# Designing a minibinder for a Wolinella succinogenes regulator

The target is a putative two-component regulator from Wolinella succinogenes.

Target sequence: MIVKALIADDSPIMRKIVRANLEKANVKLIKESKNGEETMATLKQGEVNLLFLDLNMPEPNGWEILDKLHKGGKTSELSVIIISNEMGEGSKENLQKMGVVGFIPKPFNIQAFQEVAVPIVESIYNEEKKERFFDAQREEELITLFANETPLCSIEGGYLFFEFKESVVKIEKKELAKMAILEKKIL

Starting binder: MSLEERIAAFADGSRISDLDPEERAQLDRLIELARRLGVNIDLDDERGTFSYSAPDGRVRTLDLDDDDDIQEMGAVLVLALLVVRRNQ

The predicted pose of the binder on its target:
Amino acid sequence: MIVKALIADDSPIMRKIVRANLEKANVKLIKESKNGEETMATLKQGEVNLLFLDLNMPEPNGWEILDKLHKGGKTSELSVIIISNEMGEGSKENLQKMGVVGFIPKPFNIQAFQEVAVPIVESIYNEEKKERFFDAQREEELITLFANETPLCSIEGGYLFFEFKESVVKIEKKELAKMAILEKKIL
Amino acid sequence: MSLEERIAAFADGSRISDLDPEERAQLDRLIELARRLGVNIDLDDERGTFSYSAPDGRVRTLDLDDDDDIQEMGAVLVLALLVVRRNQ
Repeated sequence: MIVKALIADDSPIMRKIVRANLEKANVKLIKESKNGEETMATLKQGEVNLLFLDLNMPEPNGWEILDKLHKGGKTSELSVIIISNEMGEGSKENLQKMGVVGFIPKPFNIQAFQEVAVPIVESIYNEEKKERFFDAQREEELITLFANETPLCSIEGGYLFFEFKESVVKIEKKELAKMAILEKKIL
Repeated sequence: MSLEERIAAFADGSRISDLDPEERAQLDRLIELARRLGVNIDLDDERGTFSYSAPDGRVRTLDLDDDDDIQEMGAVLVLALLVVRRNQ
């Protein structure tokens, strides 16, 4: 997936620092918000898959935003990294229970930021690479796999999943129907 | 309706019992062609089962009375059709 980041922090200096660090991690699509209202409005547009969230913004604060995201089930499609000067041990455990995938304490240097952010950015990017690669040659790869291995097939929503020993192929049902339609009659 | 269109319809919940005799004969021909290429499919009307395996010998058996298994059968049949097509 292409990484589409939002930096939600009321400090312009902090937003500049986080942006610079994201650019060093090859993240090019970066939005910013300066308060919770802007943050929620931007997230509602549905184009963000990575959120850097300051817990201490003006209301709705970062905790309120995170609570709404957790209750709405959005954390499956939105990776949330907390950037905060709060360091309580119970806070980390609570954040993890709410589906937060990373925590960067303030103040931070480039190394501390990259240690948390890069693996998450790479995880999002690798999923997009995998999808793009299969889109370009999906039929040939699927045929080759099936000719040698029995997949586990499963269905969830509008998607079909073909689980092979070392790979999983995810196909929309409508795309599978297109693959089935042939100009040449075999039978 | 072509067999290809019928196979795609299984992915949306259509049933084997909806096939007319000509469509069933076409399905049986697909199964025979796939078997020659190492894709083993066994459609057992009496048991109500659909079994499939590739040359790795792993067998998966689907229950034709289960709506999700019918959709999985449809997906497997598309894969079998693609294998046969590539070897034509």

Every structure and binding outcome here is a computer prediction, not a measurement.

## The first two helices and the 54–58 loop

The first design swaps A to I at position 11, R to H at position 29 and P to K at position 55. In the starting binder, A11 has no lasting contact, R29 grazes target L187, and P55 rests against target N148. Together, the swaps yield a binder predicted to be tighter, which becomes the parent for further swaps.

I11 now reaches target K173, L176 and A177, while H29 and K55 make only glancing contact. The larger hydrophobic side chain plausibly fills space that alanine leaves empty, though the credit cannot be divided among the swaps.

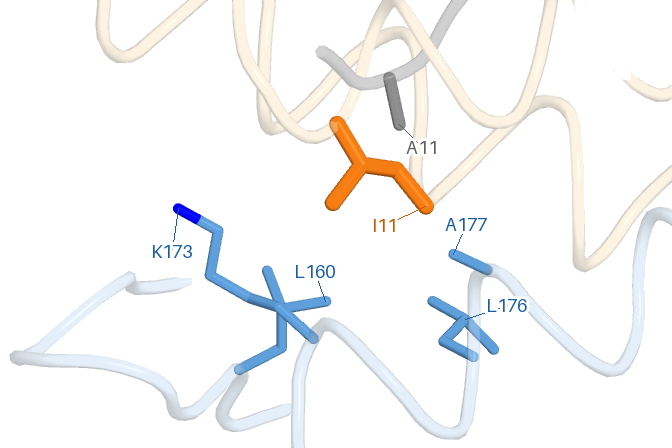
A to I at position 11 near target K173, L176 and A177, with the old side chain gray, the new one orange and target residues blue. Each close-up shows one of several predicted models, with close polar atoms joined by dashes; the text counts only contacts that most of the models share.

## The third helix and the neighboring loop

Next come L to V at position 79, R to Q at position 86 and Q to L at position 88. L79 sits in the binder's third helix against target L142, F146 and F162. Further along, R86 forms a salt bridge with target E140, touches I143 and hydrogen-bonds to T144, while the terminal Q88 brushes I186. This variant is predicted to engage the target less strongly than the parent, and is dropped.

The binder shifts on the target. V79 trades L142 for P151, Q86 keeps only I143, and L88 stays marginal. Shorter hydrophobic reach and the lost charge pair could both contribute.

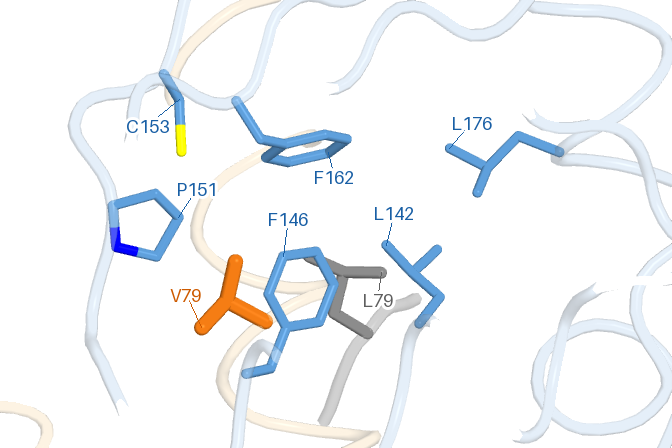
L to V at position 79, with target L142, F146, P151 and F162.

The following design swaps A to S at position 54, a loop residue that touches target N148 and E149 and bonds to T150 through its backbone. Predicted binding goes up, and this becomes the parent.

S54 keeps the T150 bond and adds a hydrogen bond to the backbone of target F146, a residue that binder V83 now touches too. A small residue seems at home here, though the new bond is not necessarily the cause of the gain.

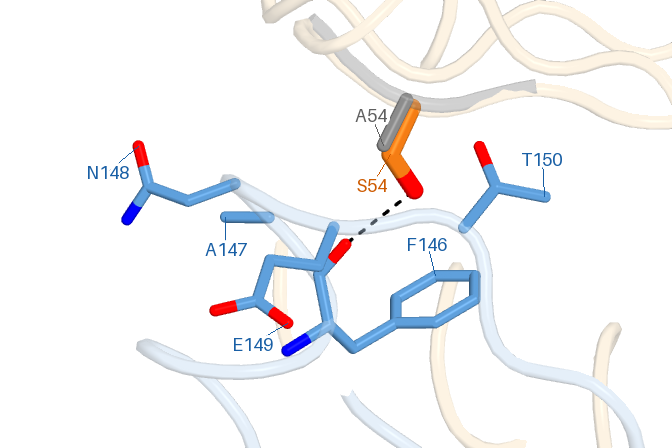
A to S at position 54, beside target F146 through T150.

Another design combines E to R at position 4, L to A at position 79 and R to K at position 86. E4, in the first helix, touches target A180 and K185. L79 holds its hydrophobic patch, and R86 its links to target E140, I143 and T144. By the prediction, this is probably a much worse binder, so the parent stays.

R4 touches target A180 and E183, and K86 preserves the salt bridge but loses the T144 bond. A79 reaches only F146. A hollow left in the hydrophobic patch is a likely culprit, although that swap is not isolated.

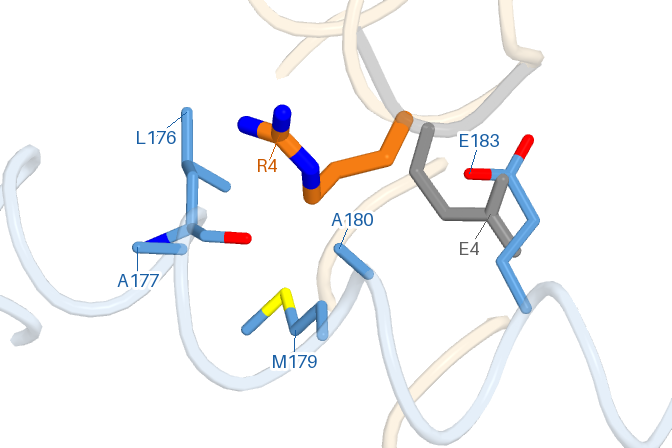
E to R at position 4 near target A180 and E183, with the old binder overlaid on the new pose.

Back in the loop, the swap is D to E at position 56. D56 lies against target E149 and hydrogen-bonds to T150, including its backbone. Predicted affinity is down, and the swap is discarded.

E56 finds no stable partner, and binder Y52 loses its bond to the backbone of target P151. The charge is unchanged, so the extra carbon probably fits this loop poorly.

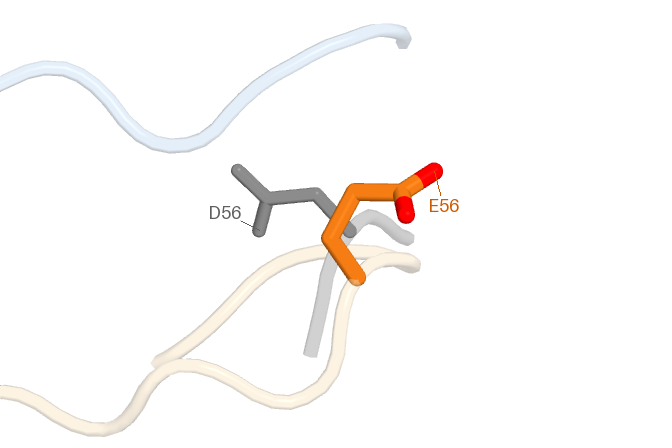
D to E at position 56, with the old binder overlaid on the new pose and no target residue close enough to draw.

Now comes L to W at position 79, replacing the leucine that meets target L142, F146 and F162. The model says this greatly weakens the interface, so leucine stays.

The variant cannot be placed on the target reliably, leaving no new contacts to read. Tryptophan's double ring may be too bulky for the site.

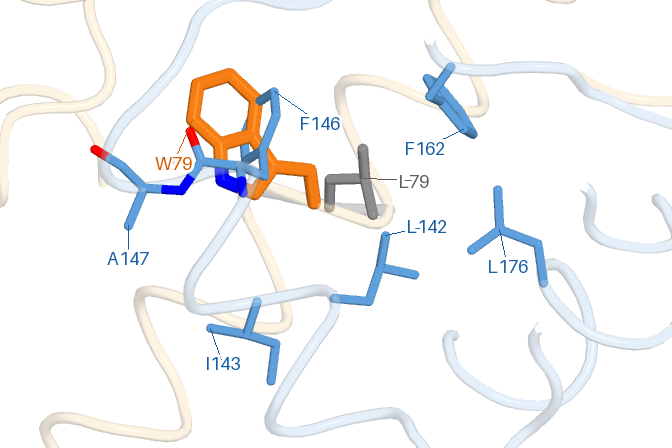
L to W at position 79, overlaid on the parent's pose among target L142, F146 and F162.

The next design stays on that helix, with E to D at position 72, A to E at position 80 and V to L at position 83. E72 touches target C153, A80 skims F146, and V83 rests on that same ring. These swaps yield a binder predicted to be far looser, and none is kept.

Again, no dependable pose emerges. A charge beside the phenylalanine could be costly, but so could either of the other swaps.

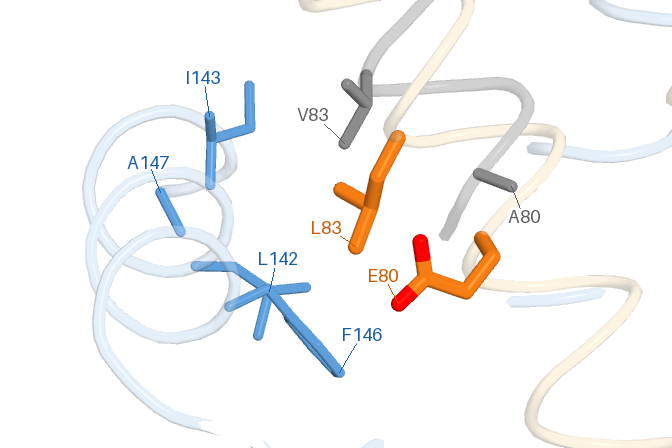
V to L at position 83 and A to E at position 80, near target I143, F146 and A147.

## Helices and loop along the target's 146–155 stretch

This design pairs L to M at position 33 with E to K at position 72. L33, in the second helix, only grazes target I186, and E72 touches C153 on a target strand. The variant is predicted to engage the target much more strongly than the parent, and takes its place.

M33 settles against target L187, and K72 spans C153 and I155. Lysine's long carbon chain can cover hydrophobic surface while its charged tip stays in water, which may explain part of the gain.

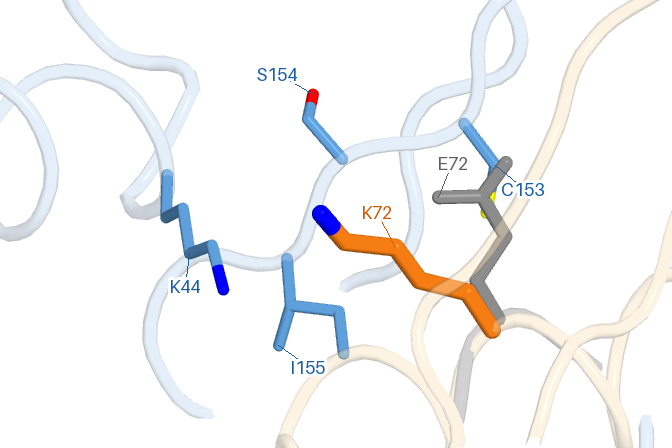
E to K at position 72 beside target C153, S154 and I155, with the old binder overlaid on the new pose.

Next is R to E at position 58, a loop residue whose backbone bonds to target T150. Predicted binding stays put, and the parent is retained.

E58 makes the same bond, which probably explains why reversing the charge matters so little. Binder K55 gains contact with target N148 while D56 lets go of E149 and T150, so those D56 contacts are not always essential.

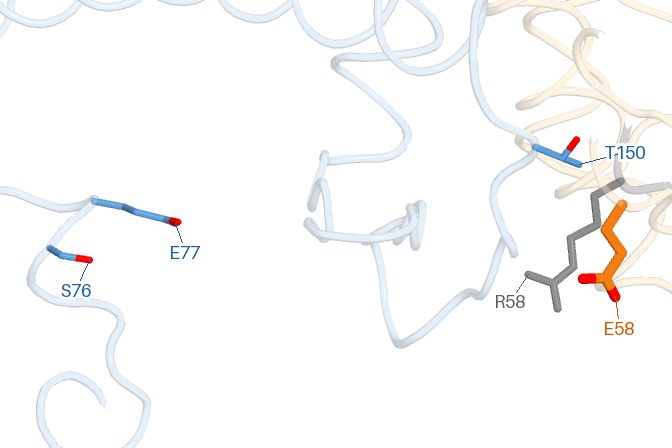
R to E at position 58, with target S76, E77 and T150.

Then come S to Y at position 54 and R to M at position 85. S54 bonds to target F146 and T150 and touches E149. R85, late in the third helix, bonds to the backbone of target M179 and A180 and touches E183 and I186. The prediction makes this a much worse binder, and it is set aside.

Y54 spreads over target F146, A147, E149 and T150, while binder V83 loses F146. M85 keeps only I186, since methionine cannot replace arginine's hydrogen-bond donors. Crowding and lost bonds may both count.

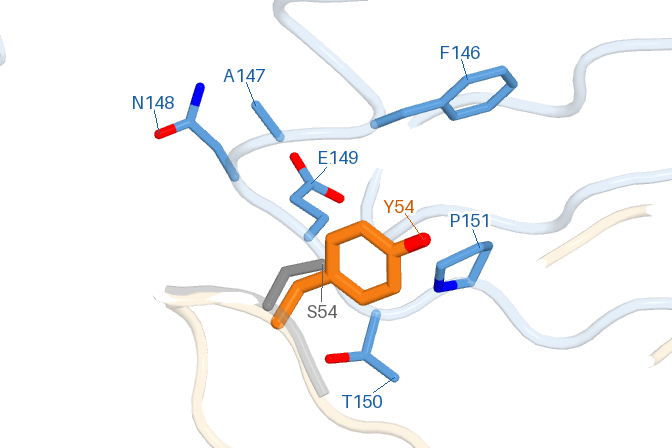
S to Y at position 54, with target F146 through P151.

Another combination is D to E at position 56, L to W at position 79 and R to Y at position 86. The old residues contact target E149 and T150, the patch around F146, and E140, I143 and T144, respectively. Predicted affinity is sharply down, and the parent stands.

This time W79 is placed, touching target L142, I143, F146 and F162, but binder S54 and V83 lose their F146 contacts. E56 only brushes N148, and Y86 forms no salt bridge. The swaps at 56 and 79 each hurt alone, so the cost of Y86 is unclear.

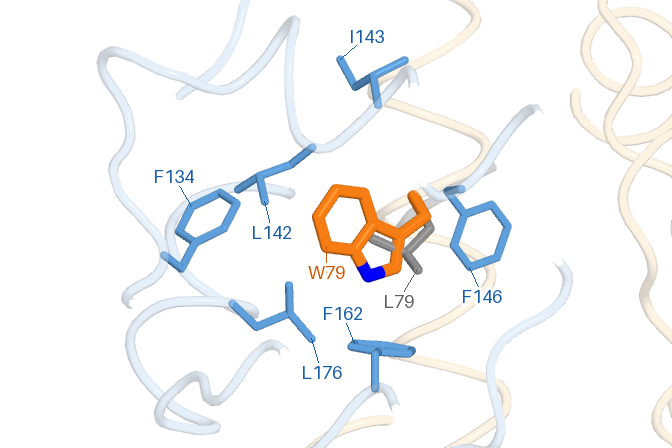
L to W at position 79, among target L142, I143, F146 and F162.

## The loop and the strand that follows it

The swap S to G at position 54 removes the side chain from a residue that meets target F146, E149 and T150. The model says the interface is about as strong as before, and serine is kept.

G54 retains only its backbone bond to T150, so serine's bond to F146 looks dispensable. The contacts do not explain why glycine matches serine when alanine fell short.

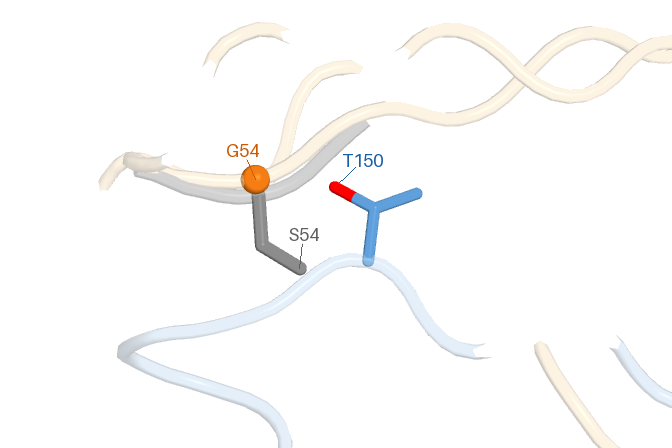
S to G at position 54 beside target T150, with the old binder overlaid on the new pose.

With S to F at position 54, a ring replaces that same serine beside target F146, E149 and T150. This yields a binder predicted to be far looser, and it goes no further.

F54 touches all of those residues, but binder V39, V76 and V83 all lose target F146. As with tyrosine, the ring seems to gain its contacts at its neighbors' expense.

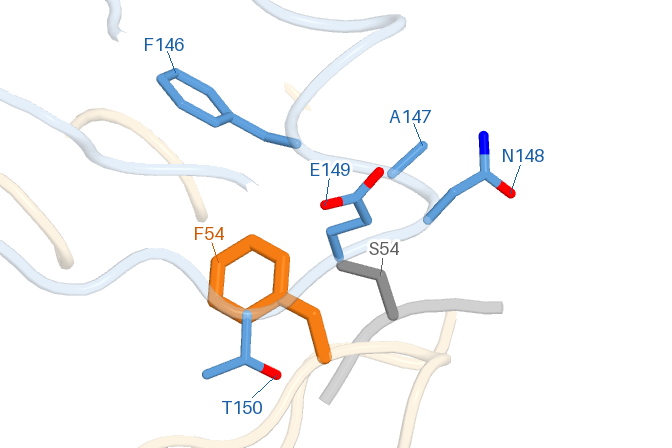
S to F at position 54, with target F146 through T150.

On the binder's third strand, the swap is R to H at position 60, where arginine lies across target T150 and L152. The variant is predicted to engage the target about as strongly as the parent, which remains in place.

H60 keeps L152 alone, and binder S54 and R85 pick up bonds to the target backbone. Arginine's length and charge appear unnecessary here.

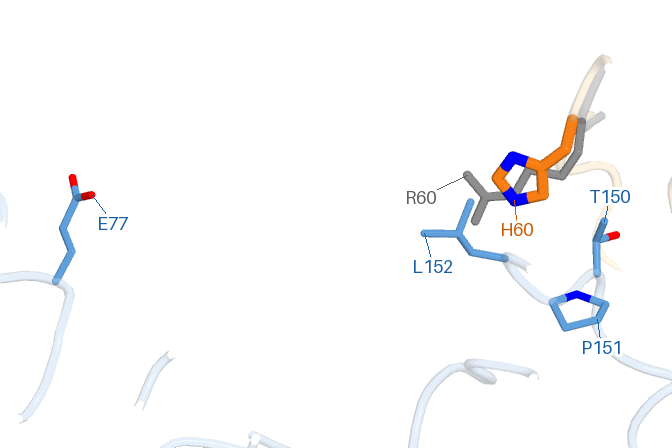
R to H at position 60, near target T150, P151 and L152.

## Loop, strand and helix contacts

The next design joins S to G at position 54 with K to E at position 72. S54 bonds to target F146 and T150, and K72 covers C153 and I155. Predicted binding goes down steeply, so neither swap is kept.

G54 holds only T150, E72 reaches only C153, and binder V83 loses F146. Since glycine alone is neutral, position 72 is the likely cause, perhaps through the lost I155 contact or the reversed charge.

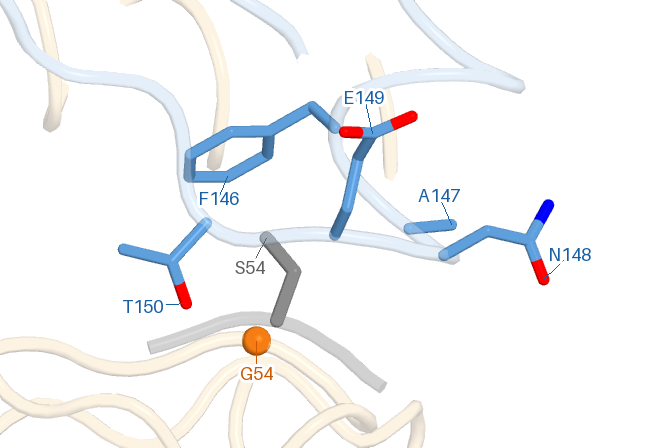
S to G at position 54, with target F146 through T150.

Another design swaps R to Y at position 60, again replacing the arginine over target T150 and L152. By the prediction, this is probably a neutral change, and the parent is kept.

Y60 holds both contacts and adds target P151 without apparent benefit. This position seems to accept quite different side chains.

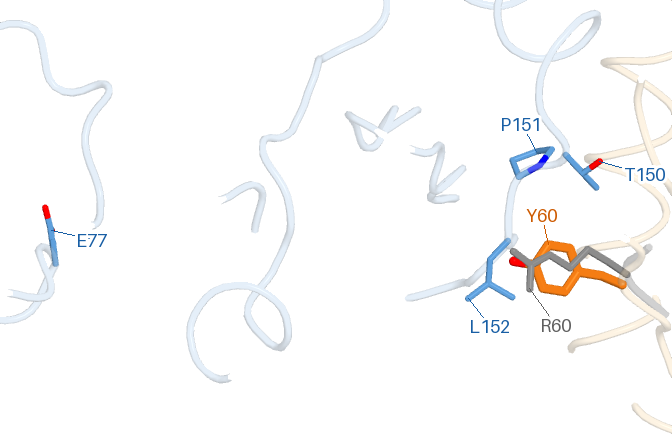
R to Y at position 60, near target T150, P151 and L152.

Next are E to Y at position 4, K to T at position 55 and R to Y at position 86. E4 touches target A180, K55 bonds backbone to backbone with A147, and R86 engages E140, I143 and T144. Predicted affinity is far down, and the design is dropped.

Y4 bonds to the backbone of target L176 and touches E183, and T55 still bonds to A147. Y86 hydrogen-bonds to E140 but cannot supply a charge pair. Binder V76, L81 and R85 also lose contacts, suggesting a less well seated third helix, though no single swap can be blamed.

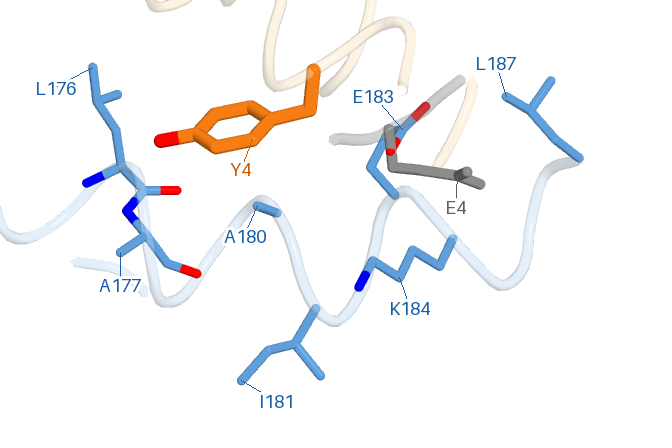
E to Y at position 4, with target L176, A180 and E183.

## The whole interface

The best design overall is the one that introduced M33 and K72, and it also carries I11, H29, S54 and K55. It is predicted to bind far better than the starting binder, with a confidently modelled interface.

Final binder: MSLEERIAAFIDGSRISDLDPEERAQLDHLIEMARRLGVNIDLDDERGTFSYSSKDGRVRTLDLDDDDDIQKMGAVLVLALLVVRRNQ

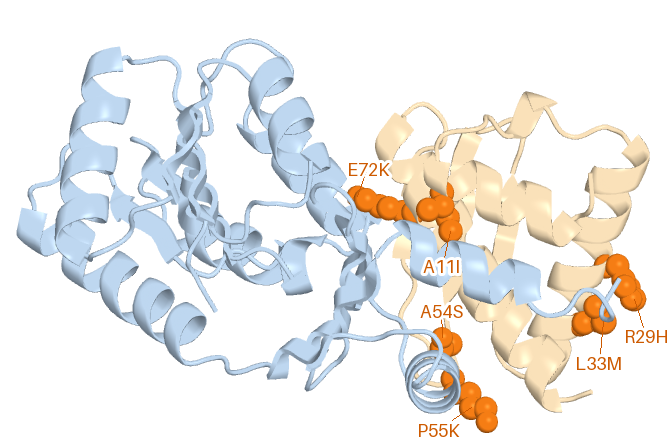
The final complex, with the target pale blue, the binder pale orange and side chains that differ from the start as orange spheres.

The predictions favor a hydrophobic face on the binder's third helix, running from A75 to V84 and covering target L142, I143, F146, L160, F162 and L176. Leucine suits position 79: tryptophan fails alone, and smaller residues appear only in losing combinations. Lysine is favored over glutamate at 72, beside target C153 and I155. Hydrophobic I11 and M33 extend the interface, although neither was tested alone.

Along target F146 to T150, the predictions favor serine or glycine at 54 and aspartate over glutamate at 56, while positions 58 and 60 tolerate the swaps tried. R85 and R86 look worth keeping for their bonds to the target backbone and to E140, though that evidence comes from combined swaps. Above all, the predictions argue against large rings at 54 and 79, where they seem to crowd the binder's hold on target F146.